# Designing a minibinder for a C3HC-type domain-containing protein from Cicadellinae

Target sequence: MSSEIEEKHKVSGVIDLEFTKNDYLWEFTRYKTFTKWPFKTNAQCLPAKMAEAGWYCTNTDPDDPSAKCAFCLKELSGWERSDEPWAEHSKHNDQCPFVKLGKPERDCTVANMFHLLEARMLKILEVQHQENLRKLEERRMKIVTEIKKKYKQSM

Starting binder: MEELERLIRDPEGLMKIFEFLRGLPDEKLEEAIEIVKKARNSTDDPYTQFVLQFAESKLERRAFKAEEARQ

Predicted complex (target, then binder):
Amino acid sequence: MSSEIEEKHKVSGVIDLEFTKNDYLWEFTRYKTFTKWPFKTNAQCLPAKMAEAGWYCTNTDPDDPSAKCAFCLKELSGWERSDEPWAEHSKHNDQCPFVKLGKPERDCTVANMFHLLEARMLKILEVQHQENLRKLEERRMKIVTEIKKKYKQSM
Amino acid sequence: MEELERLIRDPEGLMKIFEFLRGLPDEKLEEAIEIVKKARNSTDDPYTQFVLQFAESKLERRAFKAEEARQ
């Protein structure tokens, strides 16, 4: 059974494209991701305000708007017209390095942005590490289950 | 615009580009974007690339807002 365990987890390529894009460090790159965002007028969460607060669009369902922070990787869905992007950011992760910095890109120094890059890279590595640990535990449980199955059948 | 190119080439001037760009009139933004983009693509120095990417982001946002305001 362990020899039949699927080894085709094609995660690194997809994760690299979604989680390691350094382009999202930059506000205008994040702004450009909101082409399918439903709140383009008369809202607190306009695309420009979303990008300013560190969010880029991750919509996979047109009826459930979602966005992810480029710095802490927090993802929120279910956005509503009255949601204020900075307030939602700090409410759901007041430890985000961009929230703690407390100012938009236009007010940042080069040093500020370099520290944000560092924090983003460390967070990406942490997320990948935890996912690898989760996958190892899944494999362990599958192996245990199959061993128990074989032992029971041979009895 | 020759001043922008001079600041980019000068290691002591690189950080001064932001003050220069802040004073740039809106009609010069597209030219500035092209200069910065060309310089970013022609350097192998990661620090210079990072600074120029930052400048490019600021310029592109300003150019977009300036175009939006004309409509």

Every structure and every effect on binding described here is computed by a predictive model, not measured.

## Round 1

Arginine in place of Lys58, with methionine in place of Lys65, is predicted to improve binding. Both sit in the binder's fourth helix. Arg58 keeps lysine's hydrogen bond to the backbone of target Arg106, and neither residue at 65 holds a steady contact, so the contacts leave the gain unexplained. This design becomes the template, the best so far and the basis for further replacements.

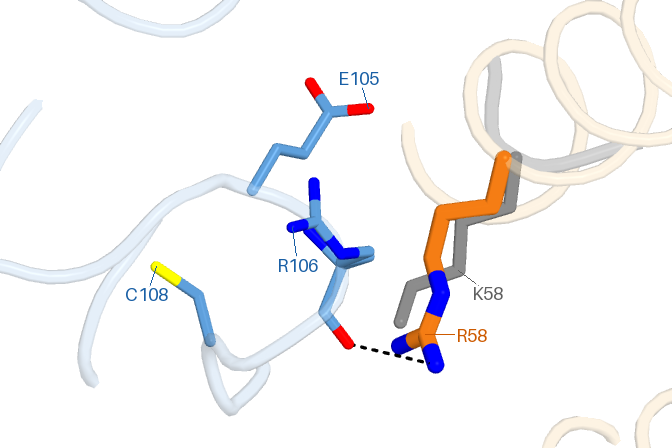
Arginine in place of Lys58 near target Glu105, Arg106 and Cys108, with the old side chain gray, the new one orange and target residues blue. The close-ups each come from a single predicted structure, whose polar contacts are dashed; the text counts only contacts that most of the models share.

## Round 2

Asparagine in place of Ser57, also in helix 4, is expected to hurt badly. Both residues lie against target Trp26, but serine's hydrogen bond to target Glu105 disappears. That loss may matter in this setting, though neighboring contacts shift too. The template stays.

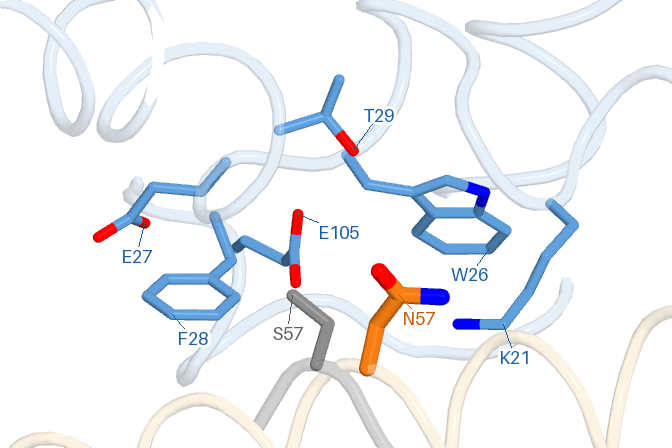
Asparagine in place of Ser57, with target Trp26 and Glu105.

## Round 3

With phenylalanine in place of Arg61, predicted affinity is higher. Arginine forms a salt bridge with target Glu27 but sits near the like charge of target Arg106. Phenylalanine rests against target Glu27, Phe28 and Tyr31, while binder Arg58 takes over the salt bridge. Aromatic packing and relief of repulsion probably both contribute. This is the new template.

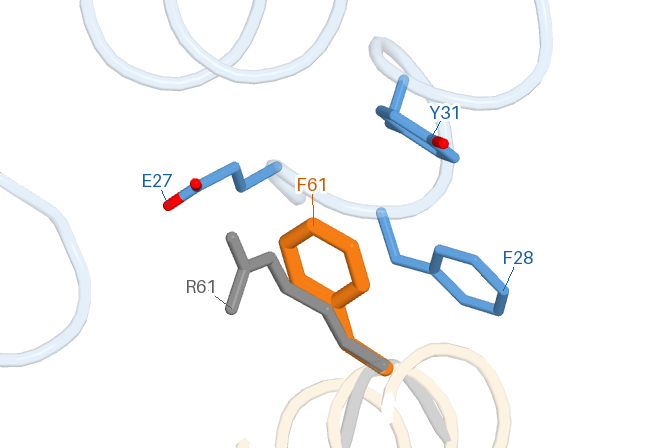
Phenylalanine in place of Arg61 beside target Glu27, Phe28 and Tyr31, with the old binder laid onto the new pose.

## Round 4

Alanine in place of Phe54, methionine in place of Glu60 and glutamine in place of Phe64 are together predicted to be tolerated, with little change. Ala54 keeps target Trp26 but gives up Glu105, Val110 and Met113. Met60 loses the salt bridge to target Lys21, and Gln64 no longer reaches target Tyr31. Why these losses cost so little is unclear. The template is retained.

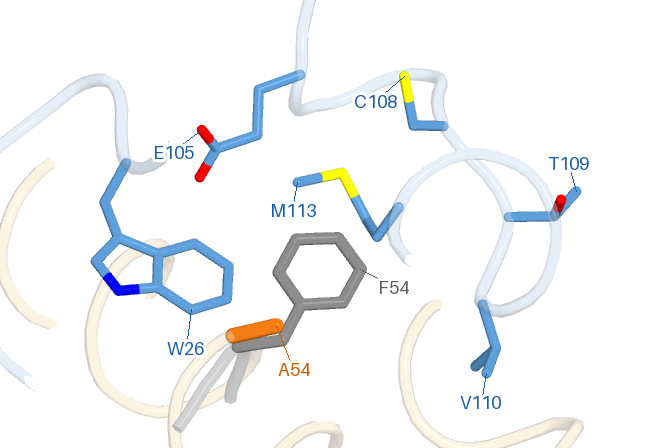
Alanine in place of Phe54, with target Trp26, Glu105, Val110 and Met113.

## Round 5

Tryptophan in place of Phe50, combined with methionine in place of Phe61, is computed to be unfavorable. Trp50 stays in the target's hydrophobic patch of Leu25, Trp26, Met113, Phe114 and Leu117, but leaves Leu17 and Val110. Met61 keeps phenylalanine's partners. Either a poorer fit of the larger ring or the loss of the ring at 61 could be responsible. Neither is kept.

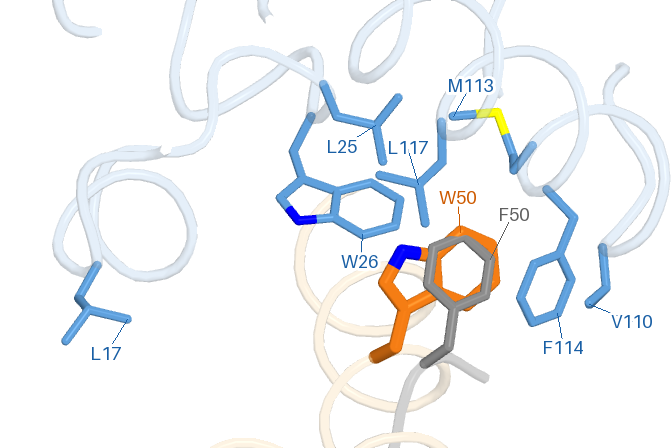
Tryptophan in place of Phe50 among target Leu25, Trp26, Met113, Phe114 and Leu117.

## Round 6

Tyrosine in place of Arg40 and glutamine in place of Glu60 are predicted to impair binding severely. Arg40, in helix 3, only grazes target Lys21, and tyrosine finds no stable partner. Gln60 still touches target Phe28 but lacks the charge for a salt bridge to Lys21. Since round 4 tolerates losing that bridge, suspicion leans toward position 40. The template stands.

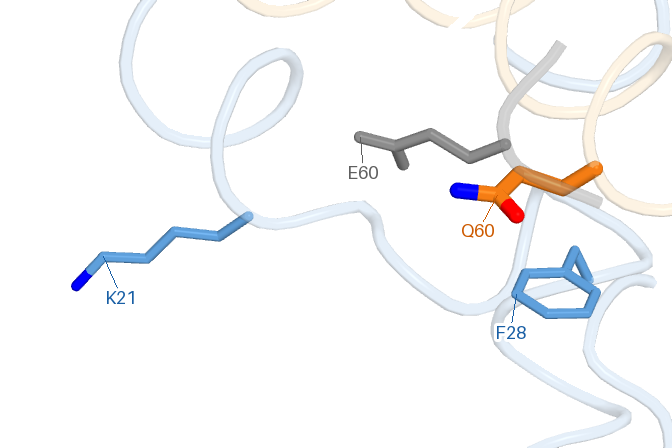
Glutamine in place of Glu60, with target Lys21 and Phe28.

## Round 7

Proline in place of Phe18, glycine in place of Ala32 and asparagine in place of Ser57 are jointly predicted to be advantageous. Pro18, in helix 2, still meets target Val110, Gly32 in helix 3 has no lasting contact, and Asn57 stays on target Trp26. Binder Arg22 gains a hydrogen bond to the backbone of target Arg106.

Unlike in round 2, the outgoing serine has no bond to Glu105 to lose, which may make asparagine acceptable. No single replacement can take the credit, and all three enter the template.

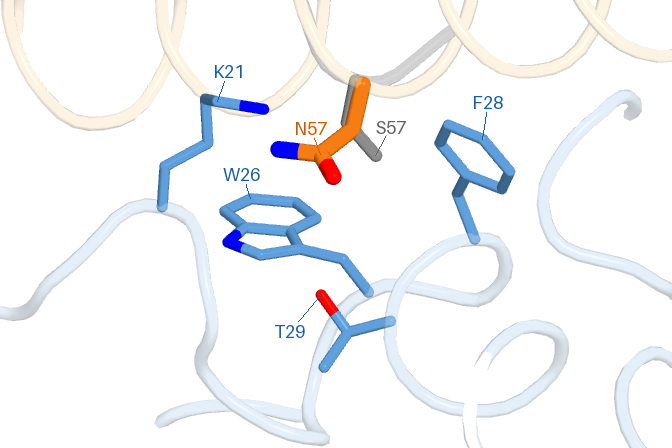
Asparagine in place of Ser57, with target Lys21, Trp26 and Phe28.

## Round 8

Tyrosine in place of Arg40, glutamine in place of Glu60 and leucine in place of Ala63 leave predicted affinity about level. Here Tyr40 hydrogen-bonds to target Glu18, perhaps offsetting a cost, while Gln60 again forfeits the bridge to target Lys21. Leu63, like alanine, makes no steady contact. The template is unchanged.

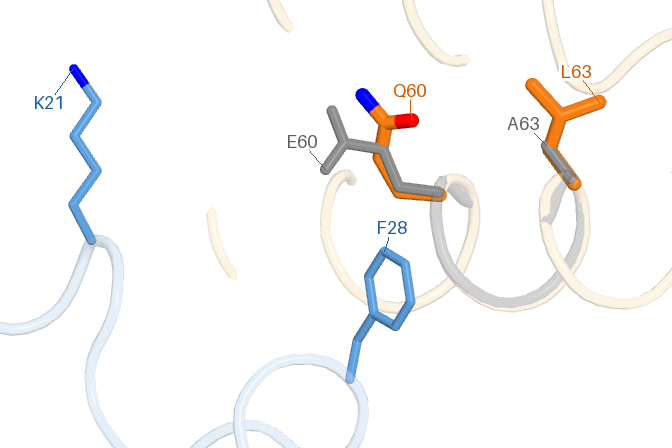
Glutamine in place of Glu60 and leucine in place of Ala63, with target Lys21 and Phe28.

## Round 9

On its own, tyrosine in place of Arg40 is predicted to be highly damaging. It has no steady partner, and binder Gln53 loses its packing and backbone hydrogen bond with target Phe19. Arginine's marginal contact hardly explains so large a drop, so the effect may be indirect. Arg40 stays.

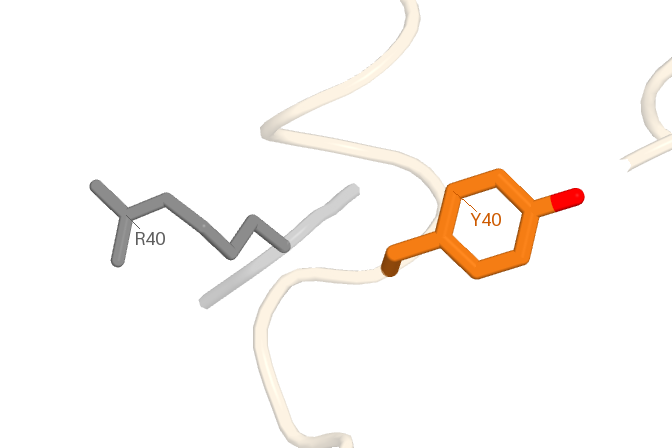
Tyrosine in place of Arg40, with the old binder laid onto the new pose and no target residue close enough to draw.

## Round 10

Predicted affinity is much lower with tyrosine in place of Pro46, in helix 4. Proline just brushes target Leu17, whereas tyrosine lies against target Phe114. Meanwhile binder Phe50 and Gln53 both lose hold of target Phe19, suggesting that the bulky ring wins its contact at its neighbors' expense. Proline is kept.

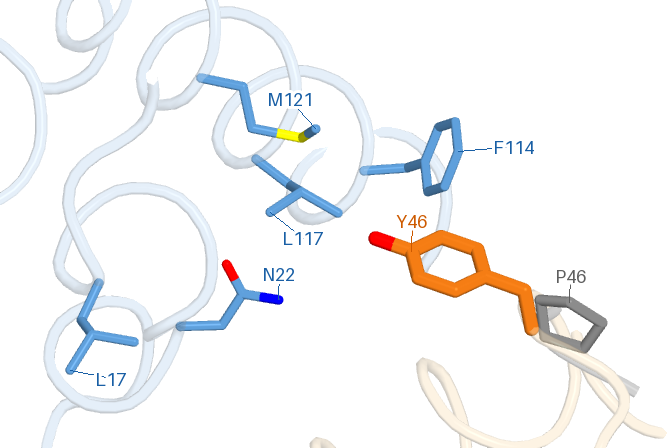
Tyrosine in place of Pro46, with target Leu17, Phe114 and Leu117.

## Round 11

Arginine in place of Phe61 is computed to be strongly unfavorable. It touches target Phe28 but gives up Glu27 and Tyr31. This reversal agrees with round 3: the site appears to suit an aromatic ring better than a flexible, positive side chain. The template keeps Phe61.

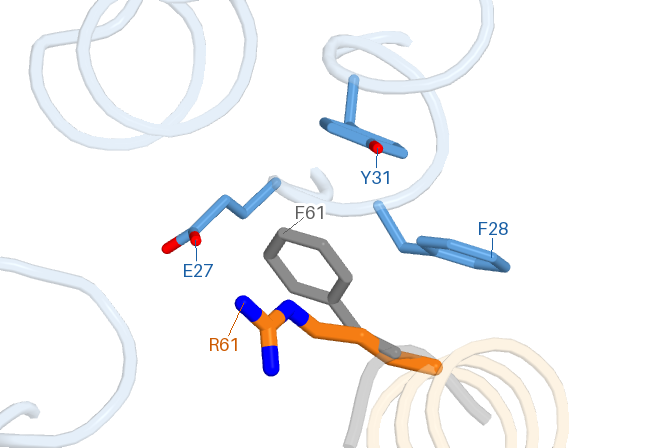
Arginine in place of Phe61 beside target Glu27, Phe28 and Tyr31.

## Round 12

Tyrosine in place of Arg40 with glutamine in place of Glu60, now on the current template, is expected to hurt greatly. Tyr40 has no partner, and the salt bridge to target Lys21 goes. Round 8 differs only by Leu63, so that leucine seems to compensate, though not through direct contact. The pair is dropped.

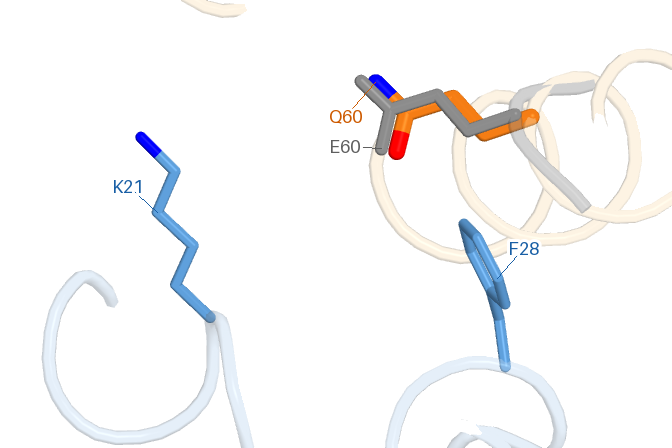
Glutamine in place of Glu60, with target Lys21 and Phe28.

## Round 13

Valine in place of Phe50 is predicted to impair binding. It retains target Trp26, Met113, Phe114 and Leu117 but no longer reaches Phe19. The short, branched side chain probably underfills this hydrophobic patch, and Phe50 remains.

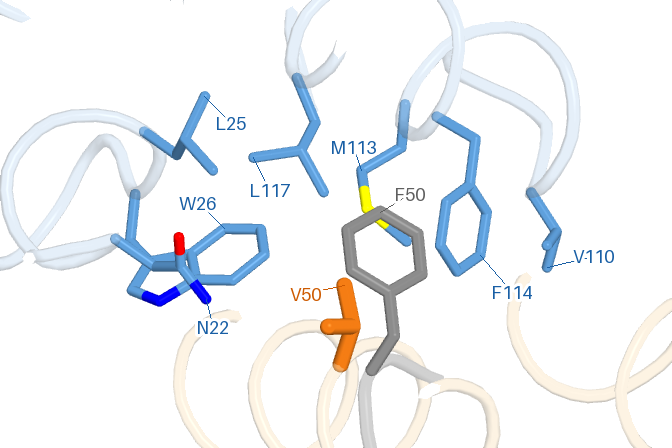
Valine in place of Phe50 among target Trp26, Met113, Phe114 and Leu117.

## Round 14

Lysine in place of Arg22, tyrosine in place of Arg40 and leucine in place of Phe64 lower predicted affinity sharply. Lys22 preserves the hydrogen bond to the backbone of target Arg106, and Leu64 still covers target Phe28 and Tyr31. Tyr40, again unpartnered, is the likeliest cause, given round 9. None is adopted.

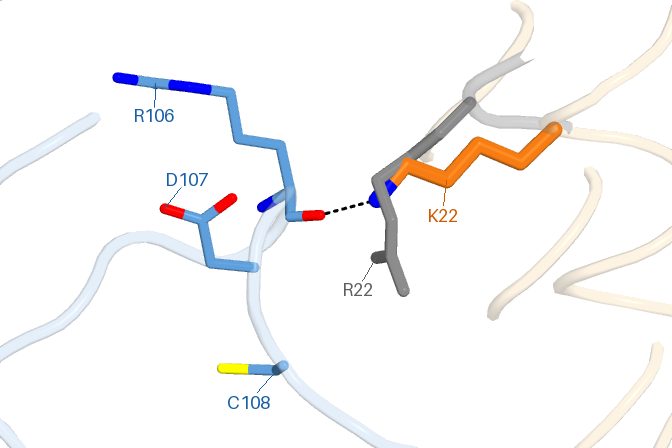
Lysine in place of Arg22 near target Arg106, Asp107 and Cys108.

## Round 15

Aspartate in place of Gln53, with leucine in place of Phe64, is computed to be roughly neutral. Asp53 keeps target Trp26 and trades Phe19 for hydrogen bonds to Thr20 and the Lys21 backbone. These may offset the salt bridge that binder Glu60 loses. Leu64 keeps phenylalanine's partners. The template carries on unchanged.

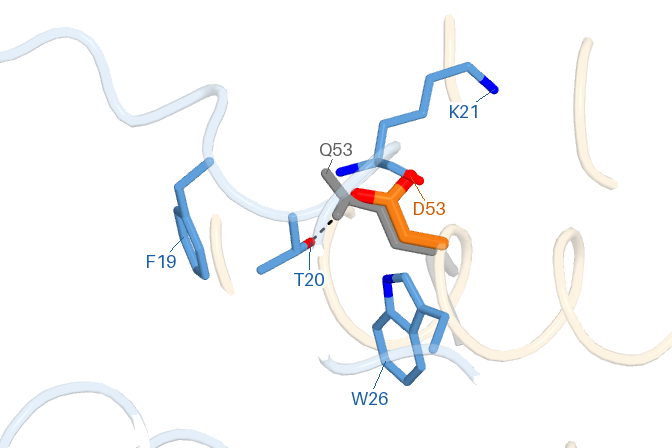
Aspartate in place of Gln53, with target Phe19, Thr20, Lys21 and Trp26.

## Round 16

Tyrosine in place of Arg40, with aspartate in place of Gln53, is predicted to be very damaging. Tyr40 has no stable contact. Asp53 stays on target Trp26 but loses Phe19 without forming the hydrogen bonds of round 15. Tyr40 alone could account for the drop, and both are discarded.

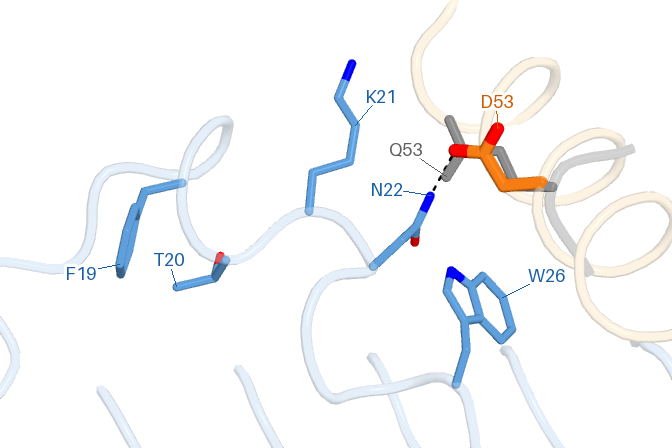
Aspartate in place of Gln53, with target Phe19, Lys21 and Trp26.

## The best design

The round 7 template is the best overall, carrying Pro18, Gly32, Asn57, Arg58, Phe61 and Met65. It is predicted to bind far better than the starting design, with a confidently modelled interface.

Final binder: MEELERLIRDPEGLMKIPEFLRGLPDEKLEEGIEIVKKARNSTDDPYTQFVLQFAENRLEFRAFMAEEARQ

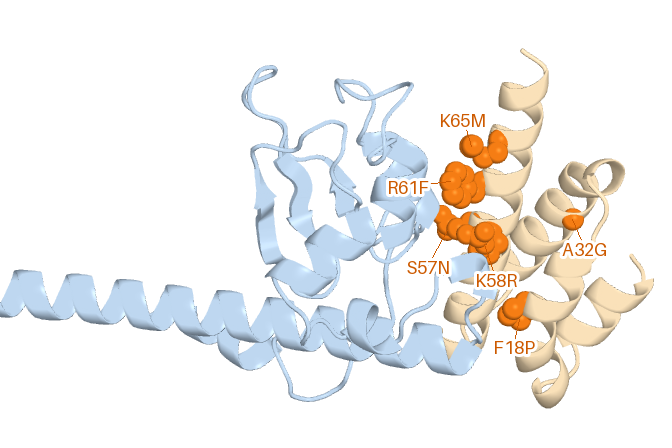
The final complex, with the target pale blue, the binder pale orange and side chains that differ from the start as orange spheres.

## What the target wants

The predictions favor an interface carried by binder helix 4. Phenylalanine suits position 50, against target Phe19, Trp26, Met113, Phe114 and Leu117, and position 61, against target Glu27, Phe28 and Tyr31. Binder Pro18, Tyr47 and Val51 cover target Val110. Phe54 and Phe64 add packing, though smaller residues are tolerated there in combinations.

Polar side chains complete the modelled interface. Binder Arg58 pairs with target Glu27 and Glu105, while binder Arg22 and Gln53 hydrogen-bond to the target's backbone. The salt bridge from binder Glu60 to target Lys21 appears dispensable, and asparagine at 57 depends on its context.

The predictions argue against valine at 50, arginine at 61, tyrosine at 46, and Trp50 combined with Met61. They also favor keeping Arg40 despite its slight contact, since tyrosine there is computed to be costly in nearly every setting.